Biochemist: The target is a metalloendopeptidase from Rhabditida.

Target sequence: MLEANEKRTCIVRRIVQHELLHVIGLWHEHMRHDRDDYIKIHYENVRENHLNQNFRKLSPSEVTTYNVPYDYRSVMHYGARAFTKNGKITIETLDPKFQDIIGKSEGATPSDYRKVCEIYS

Starting minibinder: SMEALKEEVREIVEEVHKGVRIAQNTTSMTANDGSMSKEAKDARYQELLRILRVFRAALEEMQEIDPSERGAEVIRMIDELMARLRRLLQ

Backbone model:
């Protein structure tokens, strides 16, 4: 019971922090205008009704990076198989050591909090 | 420990509360923003509703682990804001 409940709170807290950053105004990390320097999207593996809504690249007029580097560990980063229609990866990291890391963050990172600070400055 | 678990629950409840307060302010600012189209406003209201449903489910789980008056209060705040958002979408 205690150990199971500690796992439940860990999972829930990650979800809450992810949505908290959305309400503050952060977009998913893979939607950054500079995302193509860090990831490759496998559009052929993405469910068709999610291509534009969830995988489009935001223009610099729609989103700022706040001068914060791209963060593969961001709580706002999708996992490797987000919205897959066939079980294959939809997001490939160009730095291969992060391929198994994306989407598995346990909570907001210092970079995530730095973006929050920039929004409220 | 049990004390550590209860503190984690309280922290989650307070994180959700902060999010609900921000969502309340965003709702008011959006409603008063004369430069936004109705379509843009409605999209934002729908996104806020989605987020609030996630917050509510999170607090229901926390109330199962460690029930509190504070958690119940935040759930009522969520329900009130969701009702407001539904009216704005009509």
């Amino acid at each position: 019971m205690l150990e199971a409940n500690e796992k439940r709170t860990c999972i829930v807290r990650r979800i809450v922090q992810h949505e908290l950053l959305h309400v503050i105004g952060l977009w998913h990390e893979h939607m950054r205008h500079d995302r193509d320097d860090y990831i490759k999207i496998h559009y052929e593996n993405v469910r068709e009704n999610h291509l534009n809504q969830n995988f489009r690249k935001l223009s610099p007029s729609e989103v700022t990076t706040y001068n914060v580097p791209y963060d593969y560990r961001s709580v706002m980063h999708y996992g490797a198989r987000a919205f897959t229609k066939n079980g294959k990866i939809t997001i490939e990291t160009l730095d291969p050591k992060f391929q198994d890391i994306i989407g598995k963050s346990e909570g907001a990172t210092p970079s995530d909090y730095r973006k929050v600070c920039e929004i409220y400055s | 420990s049990m004390e550590a678990l209860k503190e984690e629950v309280r922290e989650i409840v307070e994180e959700v509360h902060k999010g609900v307060r921000i969502a309340q302010n965003t709702t008011s600012m959006t409603a008063n923003d004369g430069s936004m189209s109705k379509e843009a406003k409605d999209a934002r209201y729908q996104e806020l509703l989605r987020i609030l449903r996630v917050f509510r489910a999170a607090l229901e789980e926390m109330q199962e682990i460690d029930p509190s008056e504070r958690g119940a209060e935040v759930i009522r705040m969520i329900d009130e804001l969701m009702a407001r958002l539904r009216r704005l979408l009509q």

Structural biologist: All structures and binding effects here come from computation, not measurement.

Biochemist: What does p.Glu61Val do in the binder's second helix?

Structural biologist: It gives a predicted gain and becomes the reference, the best design so far. Glu61 forms a salt bridge with target Arg8, whereas valine rests against target Val12. A nonpolar contact seems to be worth more here than the charge pair, though small shifts along the first helix may contribute.

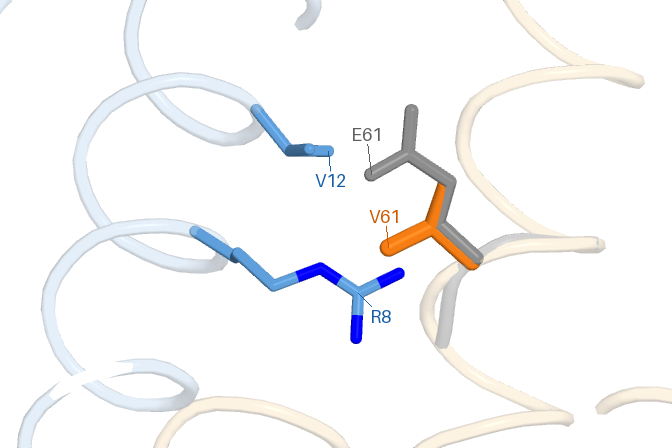
The p.Glu61Val substitution beside target Arg8 and Val12, with the old side chain gray, the new one orange and target residues blue. Dashes in these pictures mark polar contacts in a single prediction; some don't hold up in repeat predictions, and the text doesn't count them.

Biochemist: And p.Phe55His, in the same helix?

Structural biologist: That is a large predicted loss. Phe55 lies against target Val16 and Glu19, and with histidine the complex cannot be modelled reliably. The smaller, more polar ring probably covers that surface poorly.

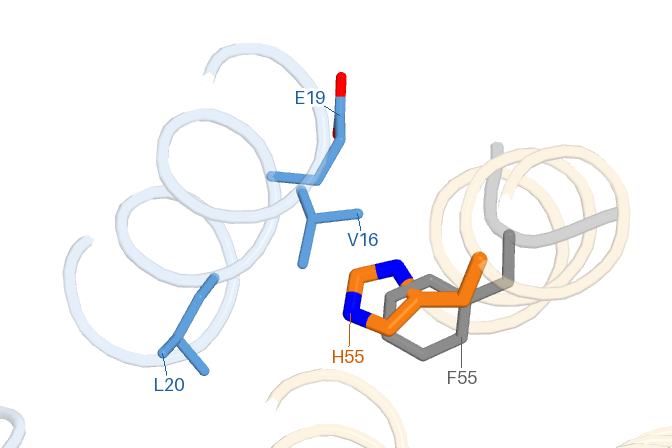
The p.Phe55His substitution with target Val16, Glu19 and Leu20.

Biochemist: How does p.Ile12His fare in the first helix?

Structural biologist: It is a poorer predicted binder. Histidine keeps isoleucine's contacts with target Thr9 and Arg13 and adds a hydrogen bond to the Thr9 backbone. But binder Glu11 loses its salt bridge to Arg13, so the new bond may come at the expense of neighbouring interactions.

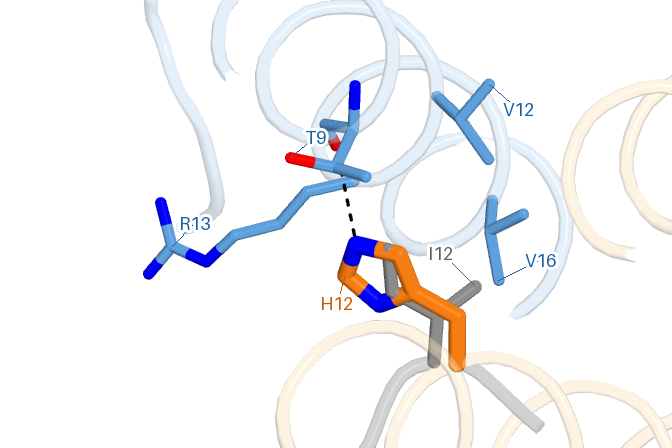
The p.Ile12His substitution with target Thr9, Val12, Arg13 and Val16.

Biochemist: What about p.Glu8Lys together with p.Glu64Lys?

Structural biologist: This variant is superior by the score, and both substitutions carry forward. Binder Glu8 and Glu64 give up salt bridges to target Arg13 and Arg8, respectively. Lys8 only grazes target Thr9 and Cys10, Lys64 has no lasting partner, and binder Val61 now reaches Arg8. These contacts do not readily explain the gain, and neither lysine can be credited alone.

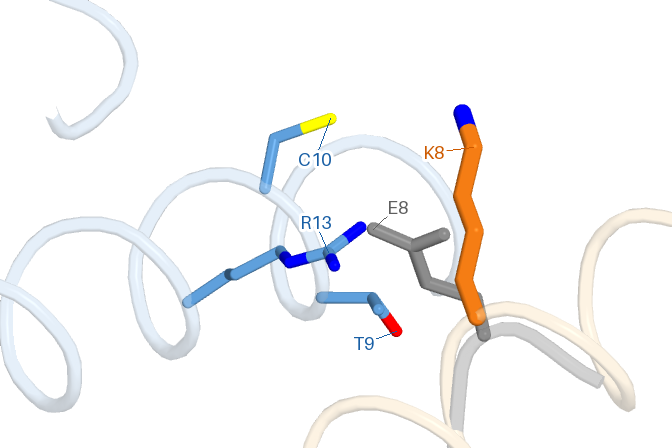
The p.Glu8Lys substitution with target Thr9, Cys10 and Arg13.

Biochemist: What happens with p.Glu11Gln, in the first helix?

Structural biologist: Predicted binding is essentially unchanged, so the reference keeps Glu11. Glutamine stays against target Arg13 and replaces the salt bridge with a hydrogen bond. A neutral polar partner of the same length apparently suffices.

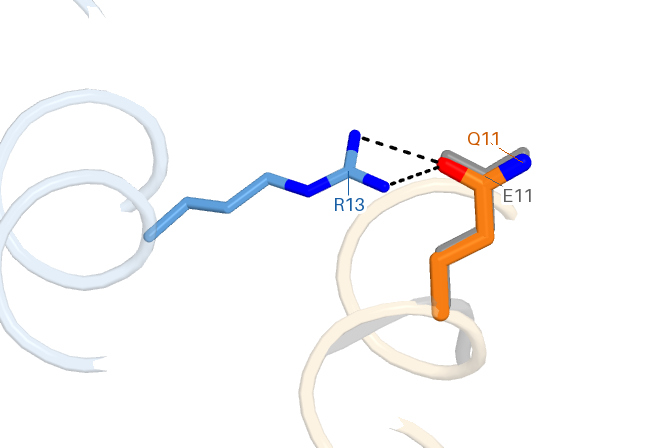
The p.Glu11Gln substitution with target Arg13.

Biochemist: And p.Ile22Lys, farther along that helix?

Structural biologist: It is far inferior by the score. Ile22 nestles against target Val23 and Ile24, while the lysine variant has no dependable bound arrangement. Bringing a charge onto that hydrophobic patch is probably costly.

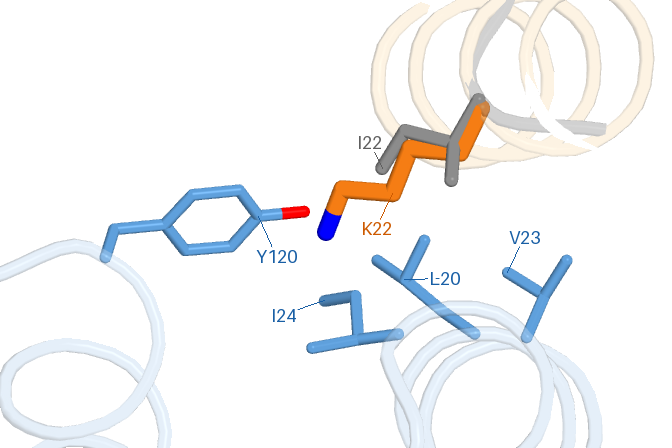
The p.Ile22Lys variant laid onto the earlier design's pose, with target Leu20, Val23, Ile24 and Tyr120.

Biochemist: How about p.Lys8Ile with p.Ile12Asp?

Structural biologist: Together they cause a large predicted loss, leaving the binder's placement uncertain. Lys8 is marginal to the interface, but Ile12 sits against target Thr9 and Arg13. I suspect the short, charged aspartate cannot replace that packing, although the pair does not isolate it.

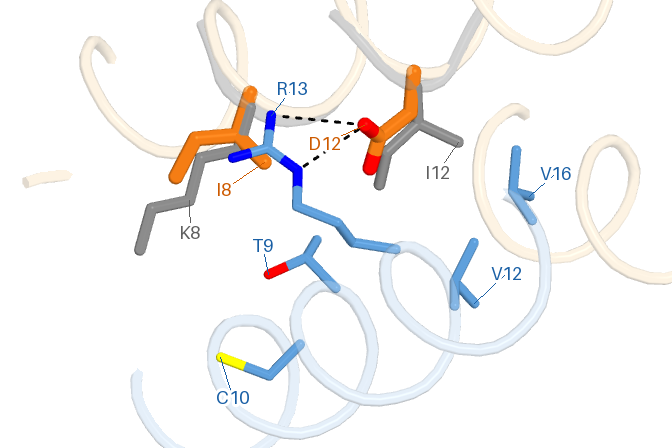
The p.Ile12Asp and p.Lys8Ile substitutions with target Thr9, Cys10, Val12, Arg13 and Val16.

Biochemist: What does p.Lys18Leu do in the first helix?

Structural biologist: It makes a better predicted binder, which becomes the reference. Lysine only brushes target Leu20, whereas leucine settles against it. This plausibly extends the hydrophobic contact that binder Ile22 makes one helical turn away.

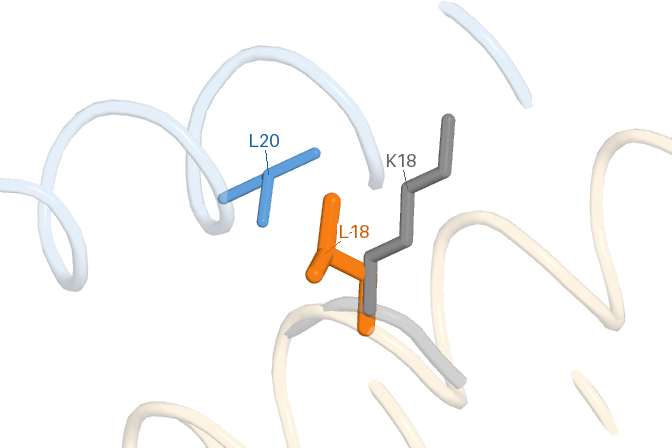
The p.Lys18Leu substitution with target Leu20.

Biochemist: And p.Phe55Glu?

Structural biologist: The predicted loss is large, and no credible complex emerges. Glutamate would remove the ring's cover of target Val16 and put a negative charge near target Glu19. Both effects are likely unfavorable.

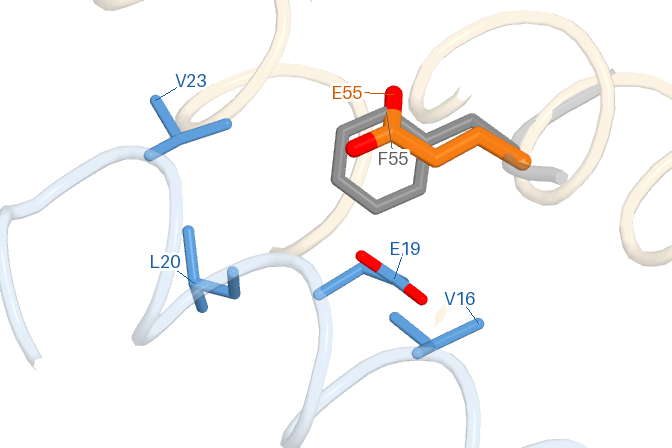
The p.Phe55Glu variant laid onto the earlier design's pose, with target Val16, Glu19, Leu20 and Val23.

Biochemist: What comes of p.Glu15Met plus p.Ile75Met?

Structural biologist: They are about level by the score, and neither is kept. Binder Glu15 has a salt bridge to target Arg13 and a hydrogen bond to Gln17, while methionine lies along target Val16, Gln17 and Leu20. New packing may offset the lost polar bonds. Position 75, in the third helix, makes no persistent target contact with either residue.

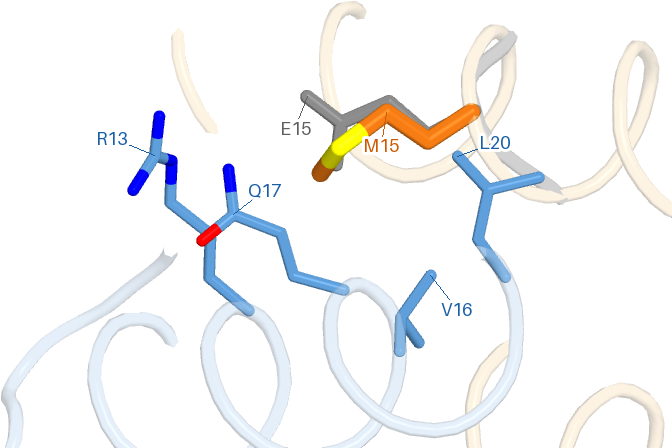
The p.Glu15Met substitution with target Arg13, Val16, Gln17 and Leu20.

Biochemist: And p.Glu11Asn with p.Gly19Asn?

Structural biologist: That is a much poorer predicted binder, with no trustworthy docking geometry. Binder Gly19 skims target Leu20 and Val23, so there may be little room for a side chain. Asn11 may also be too short to reach target Arg13 as glutamate and glutamine do. Either could be responsible.

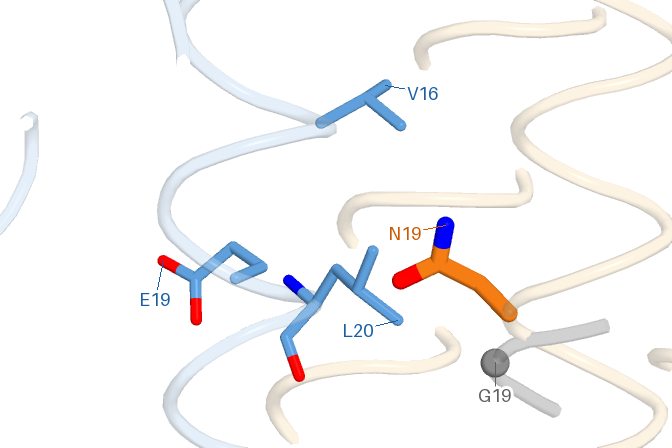
The p.Gly19Asn substitution with target Val16, Glu19 and Leu20.

Biochemist: What about p.Ile22Phe and p.Ile51Glu together?

Structural biologist: A large predicted loss follows, and the binding mode is unresolved. Binder Ile51, in the second helix, leans on target Glu19, which a glutamate could repel. Phenylalanine might also crowd target Val23 and Ile24, where Ile22 fits. The effects cannot be separated.

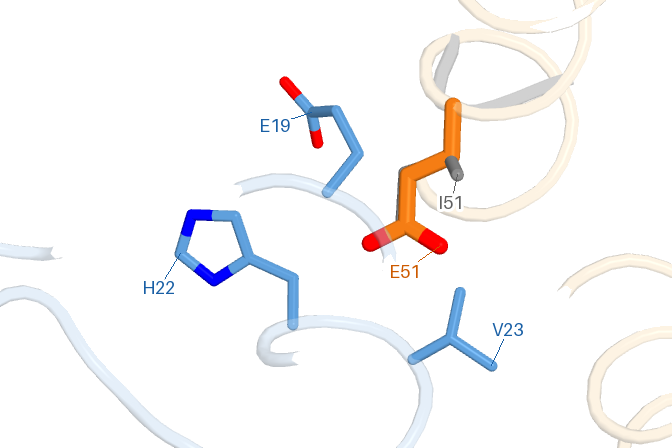
The p.Ile51Glu substitution laid onto the earlier design's pose, with target Glu19, His22 and Val23.

Biochemist: How does p.Leu5Ala with p.Phe55Met compare?

Structural biologist: It is inferior by the score. Binder Leu5, early in the first helix, touches target Leu2, Asn5, Glu6 and Thr9, while alanine hardly reaches even Leu2. Met55 keeps target Glu19 but trades Val16 for Leu20. Lost packing at either site could account for it.

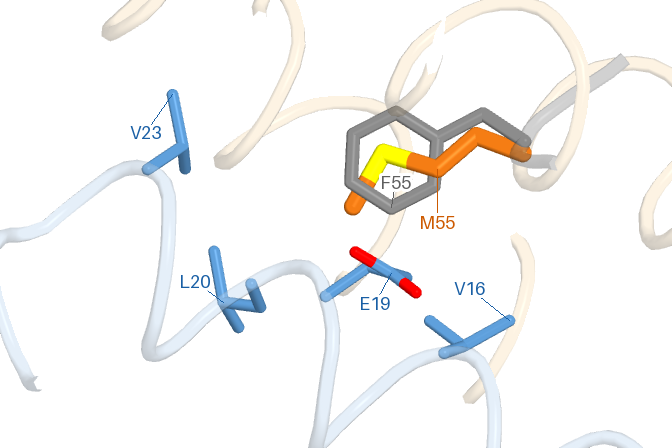
The p.Phe55Met substitution with target Val16, Glu19, Leu20 and Val23.

Biochemist: And p.Ile12Met with p.Ile51Lys?

Structural biologist: The pair is far inferior by the score and yields no convincing complex. Lysine might seem a natural partner for target Glu19, but it replaces a nonpolar contact near binder Arg50, which already pairs with that acid. Flexible methionine may also fit target Thr9 and Arg13 less well than isoleucine. Neither explanation is isolated.

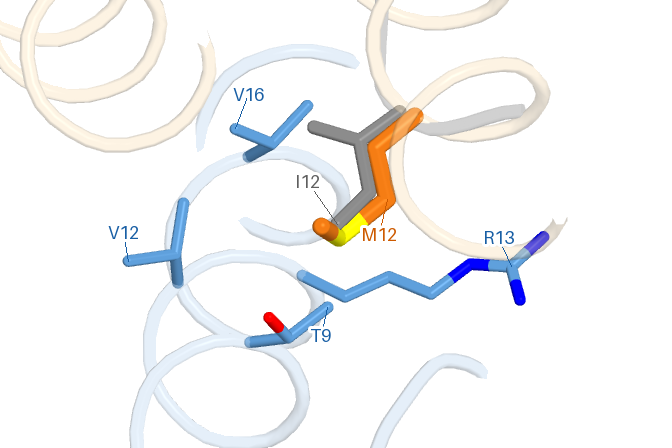
The p.Ile12Met substitution laid onto the earlier design's pose, with target Thr9, Val12, Arg13 and Val16.

Biochemist: What do p.Ile12Tyr and p.Glu15Ile do?

Structural biologist: They bring a large predicted loss, with the binder's position in doubt. Tyrosine may be too bulky beside target Thr9 and Arg13, and Ile15 cannot make glutamate's polar bonds to Arg13 and Gln17. The Met15 variant tolerates losing those bonds, which points tentatively to position 12, though branched isoleucine could itself fit badly at 15.

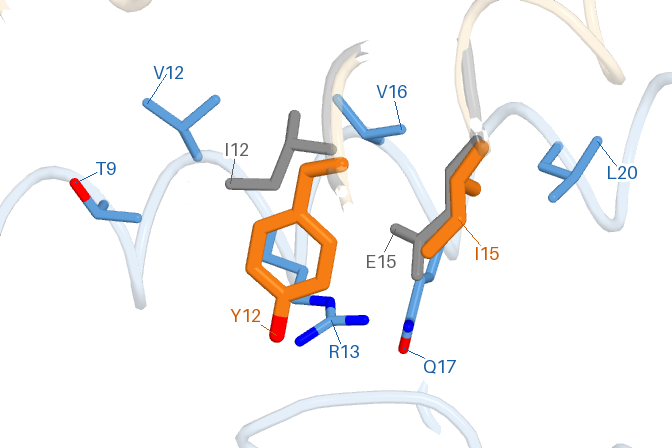
The p.Ile12Tyr and p.Glu15Ile variant laid onto the earlier design's pose, with target Thr9, Val12, Arg13, Val16, Gln17 and Leu20.

Biochemist: How about p.Phe55Leu?

Structural biologist: There is no appreciable predicted change, and Phe55 stays. Leucine loses the contact with target Glu19 but retains Val16. This suggests that nonpolar cover of Val16 matters more than aromaticity.

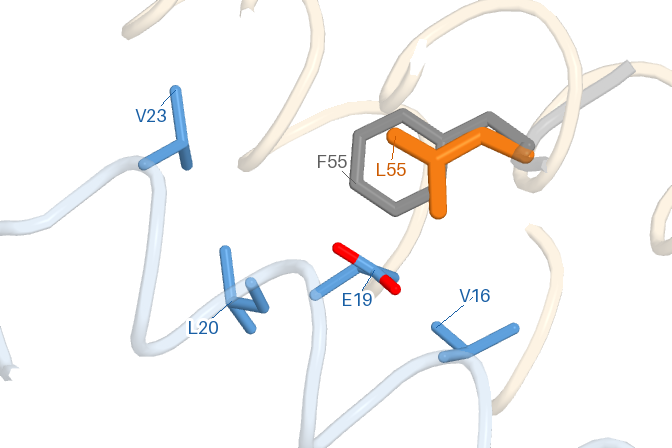
The p.Phe55Leu substitution with target Val16, Glu19, Leu20 and Val23.

Biochemist: And p.Phe55Arg?

Structural biologist: It is a far poorer predicted binder, without a reliable bound structure. Arginine could in principle pair with target Glu19, but it gives up the hydrophobic ring against Val16. With histidine and glutamate faring similarly, the site appears to disfavor polar side chains whatever their charge.

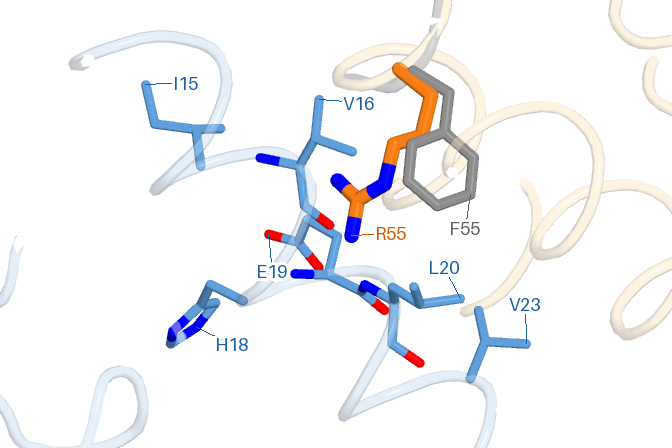
The p.Phe55Arg variant laid onto the earlier design's pose, with target Ile15, Val16, His18, Glu19, Leu20 and Val23.

Biochemist: Which design is best overall?

Structural biologist: The one combining p.Glu8Lys, p.Lys18Leu, p.Glu61Val and p.Glu64Lys. It is a far better predicted binder than the start, with a confidently modelled interface.

Final sequence: SMEALKEKVREIVEEVHLGVRIAQNTTSMTANDGSMSKEAKDARYQELLRILRVFRAALEVMQKIDPSERGAEVIRMIDELMARLRRLLQ

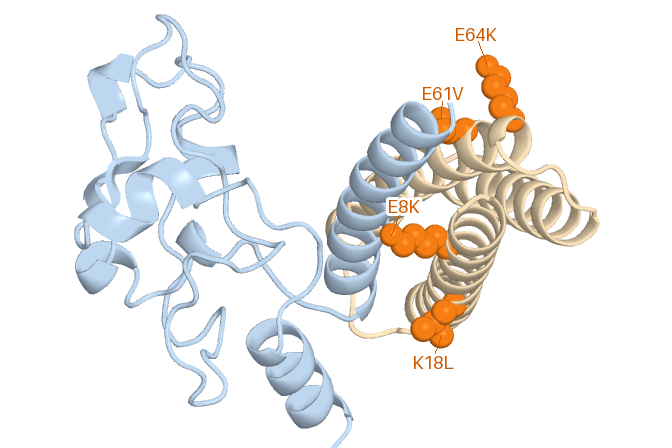
The whole final complex, with the target pale blue, the binder pale orange and side chains that differ from the start as orange spheres.

Biochemist: What does this target want from a binder?

Structural biologist: The predictions favor two helices presenting nonpolar side chains to the target's helical surface. In the first, binder Leu5 covers the area around target Leu2, Ile12 meets Thr9 and Arg13, Leu18 meets Leu20, and Ile22 meets Val23 and Ile24. In the second, phenylalanine or leucine at 55 covers target Val16, Val61 meets Arg8 and Val12, and Ile51 lies against Glu19. Binder Val16, Arg50, Val54, Met62 and Ile65 also contribute contacts, but their preferences are untested.

Salt bridges appear more negotiable. Binder position 11 accepts glutamate or glutamine beside target Arg13, position 15 seems to tolerate methionine, and the acids at 8 and 64 are dispensable as a pair. The predictions argue against polar or charged residues at 55, lysine at 22 and histidine at 12. More tentatively, since the evidence comes from paired substitutions, they disfavor other replacements of Ile12, a charge at 51, shortening Leu5 and enlarging Gly19.